# Designing a minibinder against ribonuclease VapC

The target is VapC, a bacterial ribonuclease. Its binding site is mostly helical, with aromatic and aliphatic side chains set among charged residues and polar loops.

Target sequence: MRALLDVNVLIALLDQNHISHDPAWHWMESNIESGWATCPITQNGCVRIMSQPTYPNQHTAGEISQRLRQATHQEFHQFWADEVSILEPAIVNWDLLIGPRQLTDIYLLALAVKNNGRFITFDTRISTQMVHGAASEHLTVI

Starting binder, 67 residues: MSREVEEEIDAYLDAAERVADRGGSRVAEQYLGFLPIDLVSPEEFDEILEEVIEELLRRMRRRRRRR

This is the structural model for those sequences.
Amino acid sequence: MRALLDVNVLIALLDQNHISHDPAWHWMESNIESGWATCPITQNGCVRIMSQPTYPNQHTAGEISQRLRQATHQEFHQFWADEVSILEPAIVNWDLLIGPRQLTDIYLLALAVKNNGRFITFDTRISTQMVHGAASEHLTVI
Amino acid sequence: MSREVEEEIDAYLDAAERVADRGGSRVAEQYLGFLPIDLVSPEEFDEILEEVIEELLRRMRRRRRRR
């Protein structure tokens, strides 16, 4: 299944000083042939976070954007448009939402389900029960 | 590619060799597209990636001759 990478997984791949750099690179070593994906939220998030003045080894948004463009220019990458609305009643199980900080991860999981792919994250707090139609194959915690 | 960059990319070349052994050199070339921004500026990326791929292929040829 094609893997939608969480914002922090993308950052970890591109930043050799990230604490999860080695696990992200090792995961991609075994999984690149199955394909990977980005979407507007993960691309925008990667550029925004890595270009913040407080981010270690600061780079400009233009530099990060160009580097991410170069990384996504390959045959195993696919761009997924934002085709899911969390406002649709059958998407999110709102009773299980812990707090607003998980909302982006919940959206990304739902996007992966819609695309018949999987969502790859470091976050152990997300559950497939939070997204209707999500099953264990749709979520990988690395 | 500078000597300092070559020394810093050695671990990435080791990983790319494992990828190439499993899926071929074209997969490994795509995998090397993730080279970290701290090692390779966006302006230098295309040139350095080409050089890193050439070094990968040289390493793979040397290993085959030693077998």

All structures and outcomes here reflect a computational model's reading of the interface, not experiments. Each design mutates the template, meaning the best binder so far.

## Helices 2 and 3

The first design changes proline 42 to tyrosine and phenylalanine 45 to histidine, both in binder helix 3. The proline lies against target Glu63 and Gln66, with a backbone hydrogen bond to Gln70, while the phenylalanine rests on target Arg67 and Gln70. Predicted binding is weaker. His45 keeps both partners and hydrogen-bonds to Gln70, but Tyr42 retains only Gln66. Position 42 may be the problem, though neither mutation is tested alone.

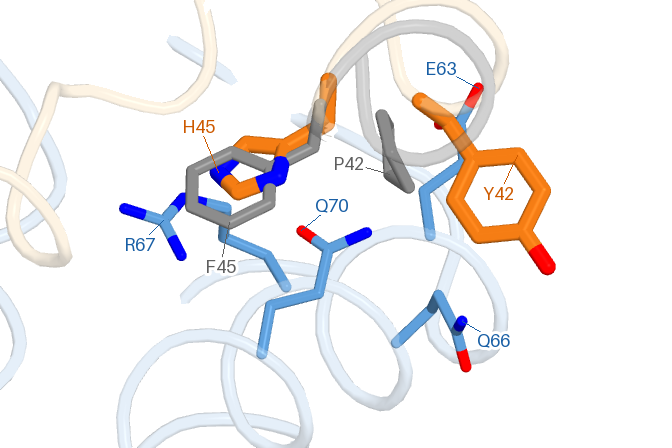
Proline 42 to tyrosine and phenylalanine 45 to histidine, with old side chains gray, new ones orange, and target Glu63, Gln66, Arg67 and Gln70 blue. Dashes in these pictures mark polar contacts in a single prediction; a bond that most other predictions lack is treated as absent in the text.

In helix 2, phenylalanine 34 to leucine replaces a ring nestled among target Leu13, Trp25, Met28 and Trp36. Predicted binding is about the same, and the template stays. The leucine trades Leu13 for target Ala71 and keeps the rest, suggesting that this hydrophobic patch does not demand an aromatic partner.

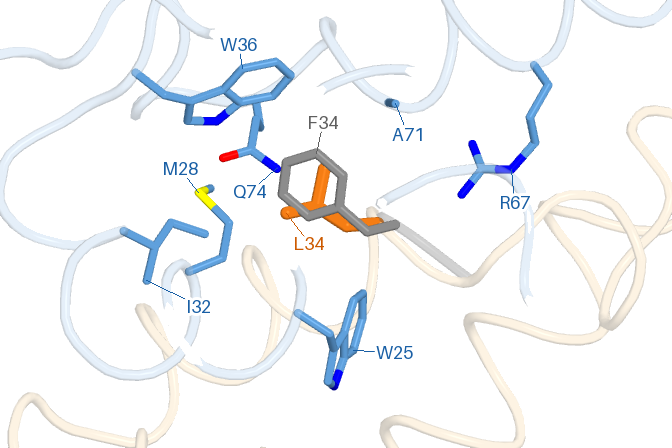
Phenylalanine 34 to leucine, among target Trp25, Met28, Trp36 and Ala71.

Glutamine 30 to leucine is paired with phenylalanine 45 to methionine. The glutamine, in helix 2, lies along target Gln74, Glu75 and Phe76, hydrogen-bonding to the Glu75 backbone and, through its own backbone, to Gln74. The phenylalanine covers target Arg67 and Gln70. This design is predicted to bind far worse. It cannot be placed reliably on the target, so no contacts are available to explain why.

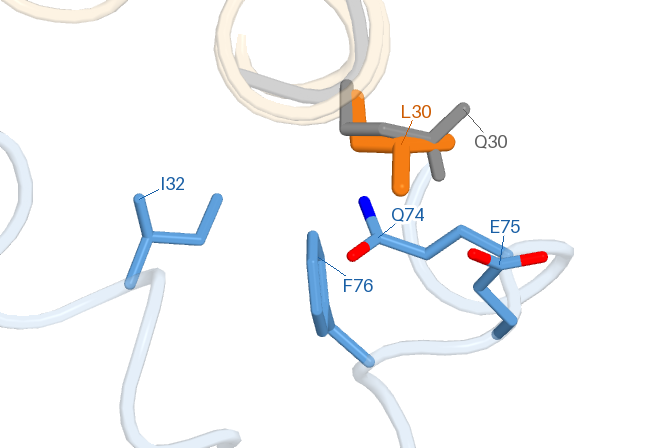
Glutamine 30 to leucine, beside target Ile32, Gln74, Glu75 and Phe76.

## Around target Trp25 and Glu29

Helix 1 takes tyrosine 12 to leucine and arginine 22 to lysine. The tyrosine rests on target His21 and Trp25 and hydrogen-bonds to His21, while the arginine forms a salt bridge with target Glu29. The predicted loss is large. Leu12 touches only Trp25, Lys22 bonds to the backbone of target Ser30 instead, and binder Tyr31 and Phe34 stop packing against Trp25. Losing either polar link could contribute.

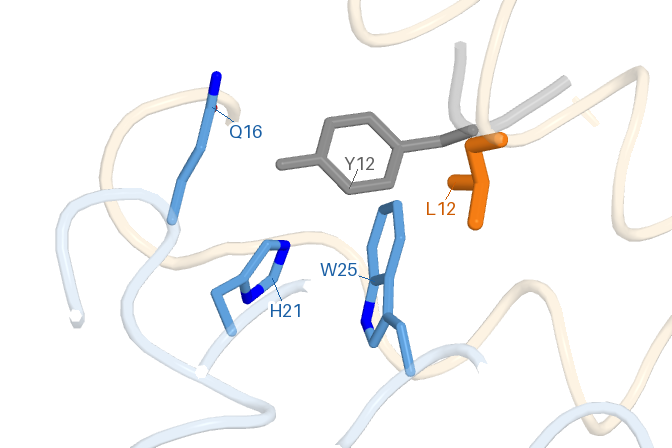
Tyrosine 12 to leucine, near target Gln16, His21 and Trp25.

Another design combines tyrosine 31 to asparagine with phenylalanine 34 to isoleucine. The tyrosine, in helix 2, contacts target Trp25, Met28, Glu29 and Ile32 and bonds to the Trp25 backbone, while the phenylalanine fills the adjoining hydrophobic patch. Predicted binding is much weaker, and no dependable bound arrangement emerges. Removing both rings plausibly strips away too much nonpolar surface.

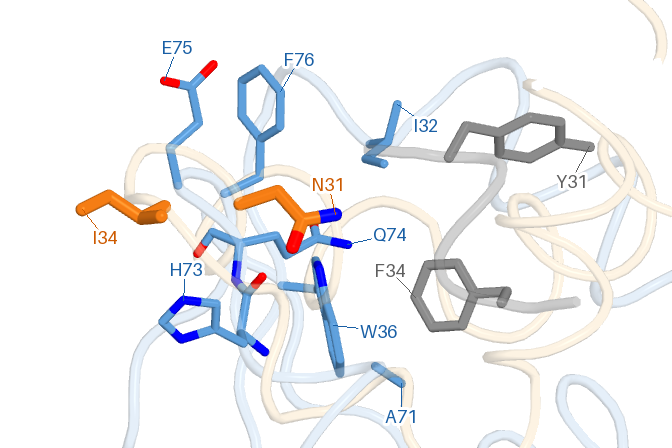
Tyrosine 31 to asparagine and phenylalanine 34 to isoleucine, overlaid on the template's pose near target Ile32, Trp36, Ala71 and Phe76.

Valine 27 to alanine trims a helix 2 side chain touching target Glu33 and Phe76. Predicted binding hardly changes, and the template keeps valine. Alanine reaches both partners, so the extra methyl groups seem dispensable.

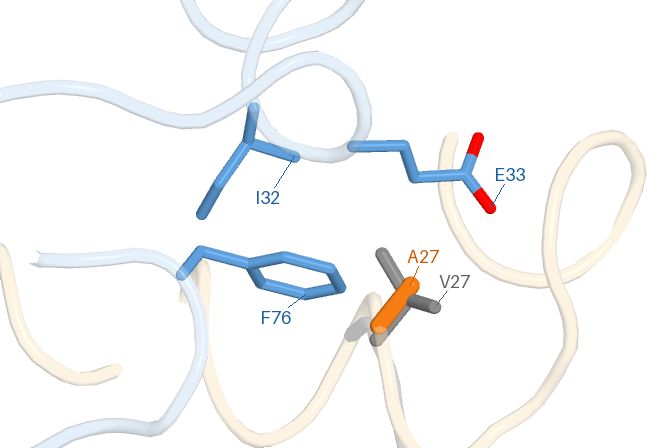
Valine 27 to alanine, facing target Ile32, Glu33 and Phe76.

Tyrosine 12 to arginine replaces the ring lying on target His21 and Trp25. The design is predicted to bind much worse. Arginine keeps both contacts and the His21 hydrogen bond, so these do not explain the result. Elsewhere, binder Tyr31 bonds to the Trp25 side chain instead of its backbone. A flexible, charged chain may fit this aromatic surface less well than a phenol ring.

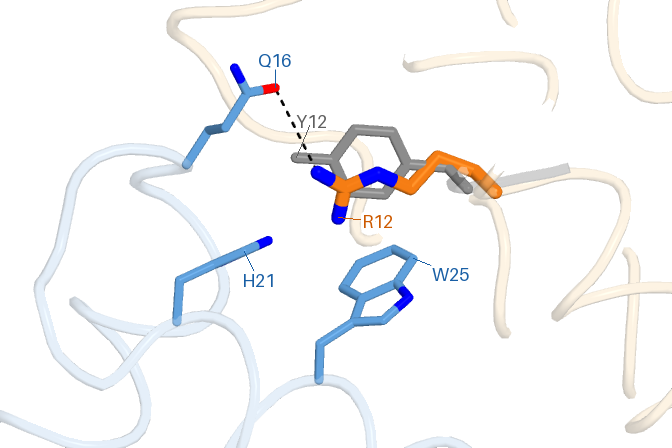
Tyrosine 12 to arginine, beside target Gln16, His21 and Trp25.

## From target His21 across to Arg67

Tyrosine 12 to leucine now comes with glycine 33 to proline. The tyrosine meets target His21 and Trp25, and the glycine's backbone hydrogen-bonds to target Arg67. A large predicted loss follows, with the binder's placement uncertain. Proline may distort helix 2, but the missing ring is also a candidate cause.

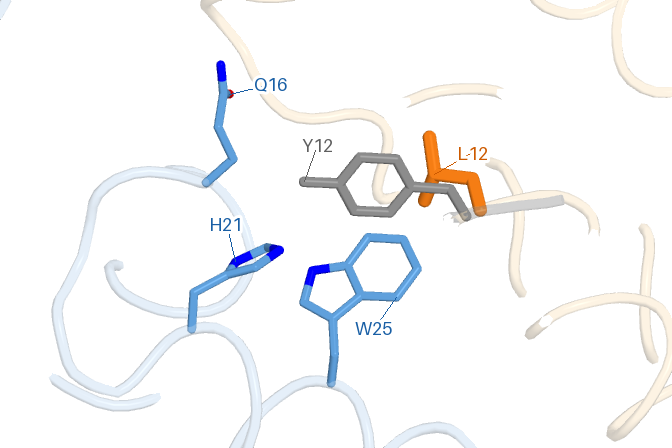
Tyrosine 12 to leucine, with target Gln16, His21 and Trp25.

The next mutations are glycine 33 to glutamine and isoleucine 37 to glutamine. The glycine bonds to target Arg67. The isoleucine, in the binder's loop, sits against target His59, Ile64 and Arg67 and pairs backbone to backbone with Leu14. Predicted binding is far weaker. Gln33 preserves its backbone bond, whereas Gln37 keeps only Arg67, and binder Pro42 loses target Gln66 and Gln70. A polar residue at 37 may unseat the loop, though its effect is not isolated.

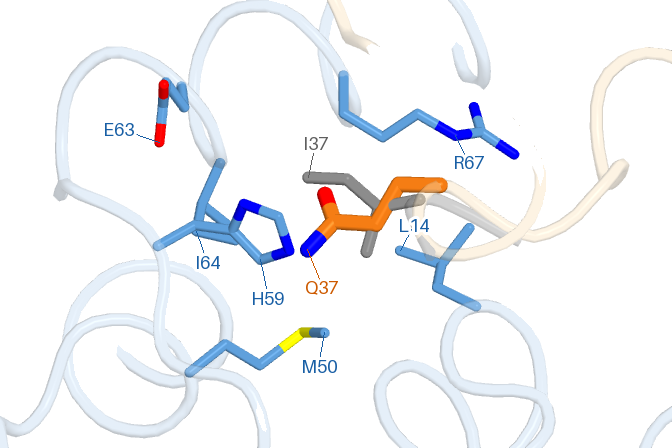
Isoleucine 37 to glutamine, among target Leu14, His59, Ile64 and Arg67.

## Helices 1 and 2

Tyrosine 12 to histidine and valine 27 to alanine alter, respectively, the partner of target His21 and Trp25 and that of target Glu33 and Phe76. Together they bring a large predicted loss. Ala27 holds its contacts, while His12 leaves His21 and hydrogen-bonds to target Gln16 and Trp25. Since the alanine alone is neutral, histidine is the likelier cause, perhaps because it lacks tyrosine's reach.

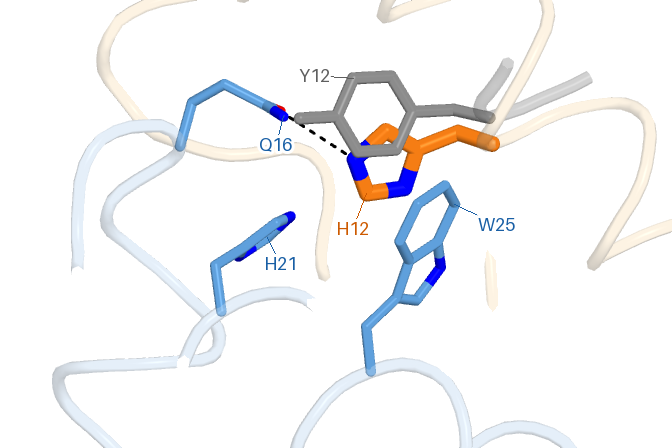
Tyrosine 12 to histidine, near target Gln16, His21 and Trp25.

Alanine 15 to lysine accompanies glutamine 30 to leucine. The alanine, in helix 1, only grazes target Glu29, while the glutamine lines the target loop from Gln74 to Phe76. The pair is predicted to bind far worse. No trustworthy complex results, leaving the cause open, although both designs containing Leu30 behave this way.

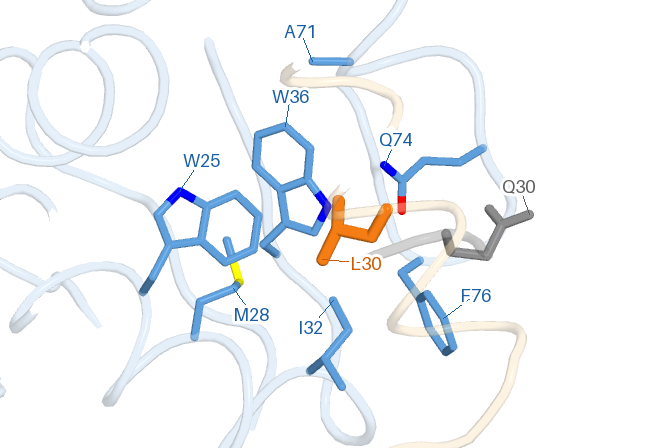
Glutamine 30 to leucine, with target Trp25, Ile32, Gln74 and Phe76.

Valine 19 to leucine is combined with valine 27 to alanine. The first, in helix 1, leans on target Glu29, and the second on target Glu33 and Phe76. Predicted binding is much weaker. Ala27 keeps its partners, but Leu19 merely brushes the target, and binder Tyr31 loses target Ile32. With the alanine tolerated alone, the longer leucine probably disturbs the fit.

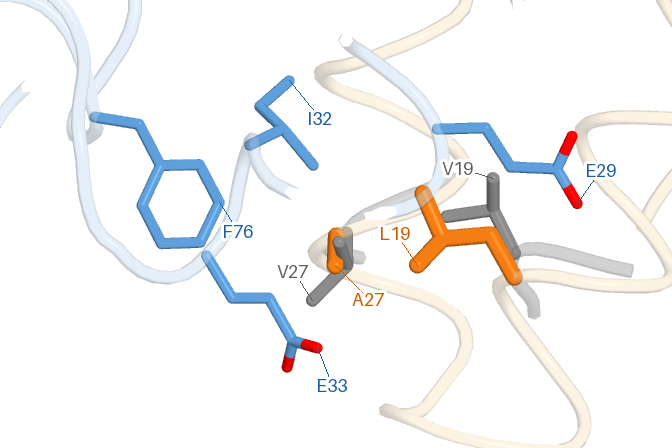
Valine 19 to leucine and valine 27 to alanine, facing target Glu29, Ile32, Glu33 and Phe76.

## The binder loop and the surrounding helices

Leucine 39 to valine shortens a loop residue that scarcely reaches target Gln16. This design is predicted to bind better and becomes the template. Val39 settles against Gln16 and binder Pro36 gains target Asp15, although binder Gln30 stops packing against target Glu75. The compact, branched side chain may help the loop sit closer.

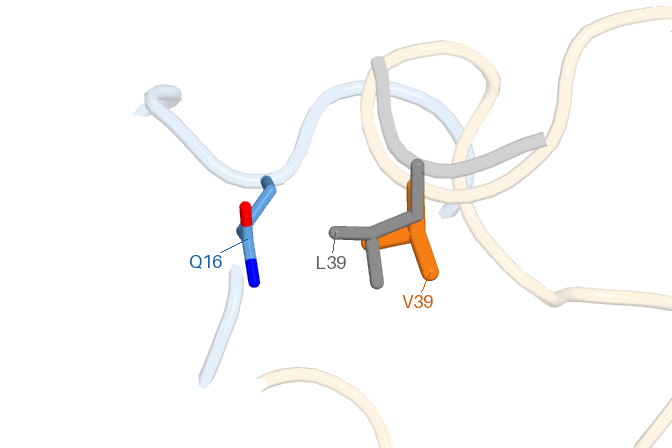
Leucine 39 to valine, beside target Gln16.

On this template, valine 39 to glycine joins proline 42 to isoleucine. The valine touches target Gln16, and the proline target Glu63, Gln66 and Gln70. The result is a large predicted loss. Gly39 makes no lasting contact, and Ile42, like Tyr42 earlier, keeps only Gln66. Both mutations free the backbone, which may loosen the loop and the adjoining helix.

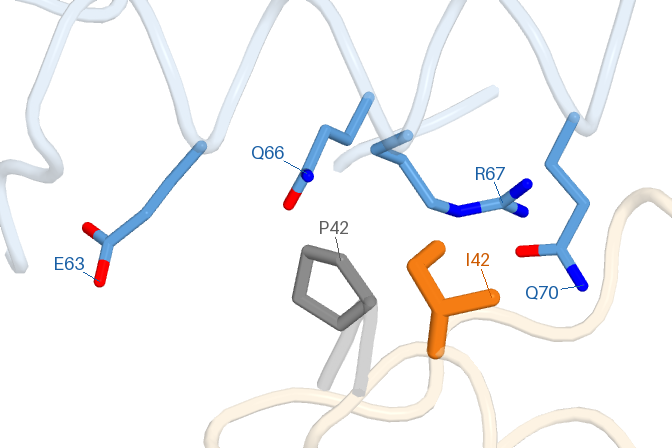
Proline 42 to isoleucine, near target Glu63, Gln66, Arg67 and Gln70.

Glutamine 30 to valine replaces the residue hydrogen-bonded to target Gln74 and the Glu75 backbone. Predicted binding is far weaker. Valine touches target Ile32, Gln74 and Phe76 but makes neither bond. In line with the leucine designs, nonpolar contact appears to be a poor substitute here.

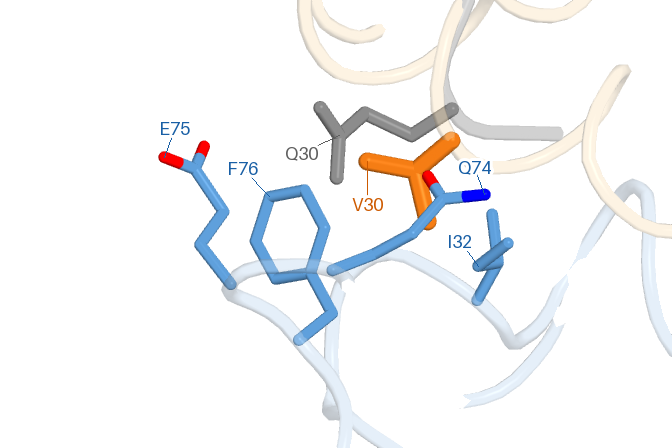
Glutamine 30 to valine, beside target Ile32, Gln74, Glu75 and Phe76.

Glycine 23 to phenylalanine comes with aspartate 38 to asparagine. The glycine, in helix 1, skims target Glu33. The aspartate, in the loop, touches target Gln16 and bonds to Asn17 and Asn57, close to the negative charge of target Asp15. There is a predicted gain, and both mutations enter the template. Phe23 lies on target Ser30 and Glu33, while Asn38 now bonds to Asp15 and the Gln16 backbone. Added packing and relief of charge repulsion could each help, but their shares cannot be separated.

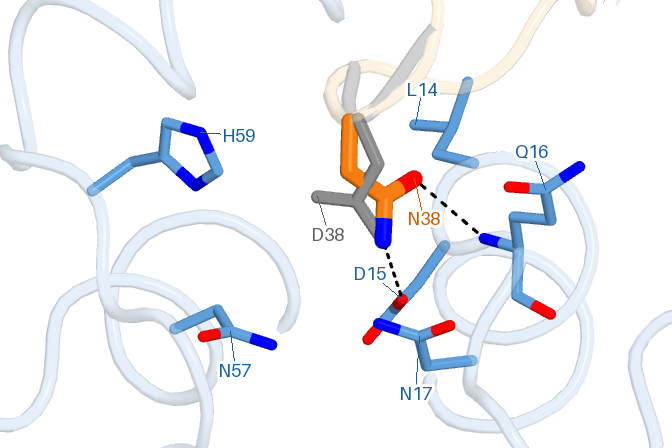
Aspartate 38 to asparagine, among target Asp15, Gln16, Asn17 and Asn57.

## The whole interface

The best design overall carries glycine 23 to phenylalanine, aspartate 38 to asparagine and leucine 39 to valine. It is predicted to bind better than the start, with a confidently modelled interface.

Final sequence: MSREVEEEIDAYLDAAERVADRFGSRVAEQYLGFLPINVVSPEEFDEILEEVIEELLRRMRRRRRRR

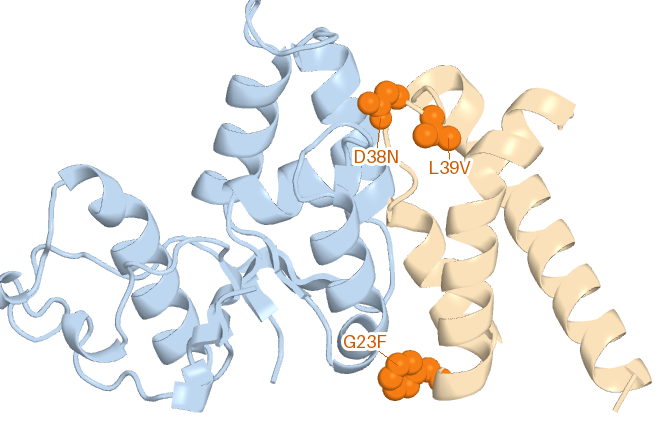
The final complex, with the target pale blue, the binder pale orange and mutated binder side chains Phe23, Asn38 and Val39 as orange spheres.

The predictions favor a binder that covers the surface around target Trp25 with Tyr12, Tyr31 and a hydrophobic residue at 34, either phenylalanine or leucine. They also favor a hydrogen-bonding glutamine at binder position 30. Single mutations support Tyr12 and Gln30, whereas the case for binder Val19, Tyr31, Ile37 and Pro42 rests on paired ones.

In the binder loop, the preferred pattern is nonpolar Ile37, neutral polar Asn38 beside target Asp15, and compact Val39 against target Gln16. Binder position 23 accommodates an aromatic ring, and 27 can be as small as alanine. The predictions argue against replacing Tyr12 or making position 30 nonpolar and, less directly, against lengthening 19, making 37 polar, loosening the backbone at 39 and 42, or placing a negative charge next to target Asp15.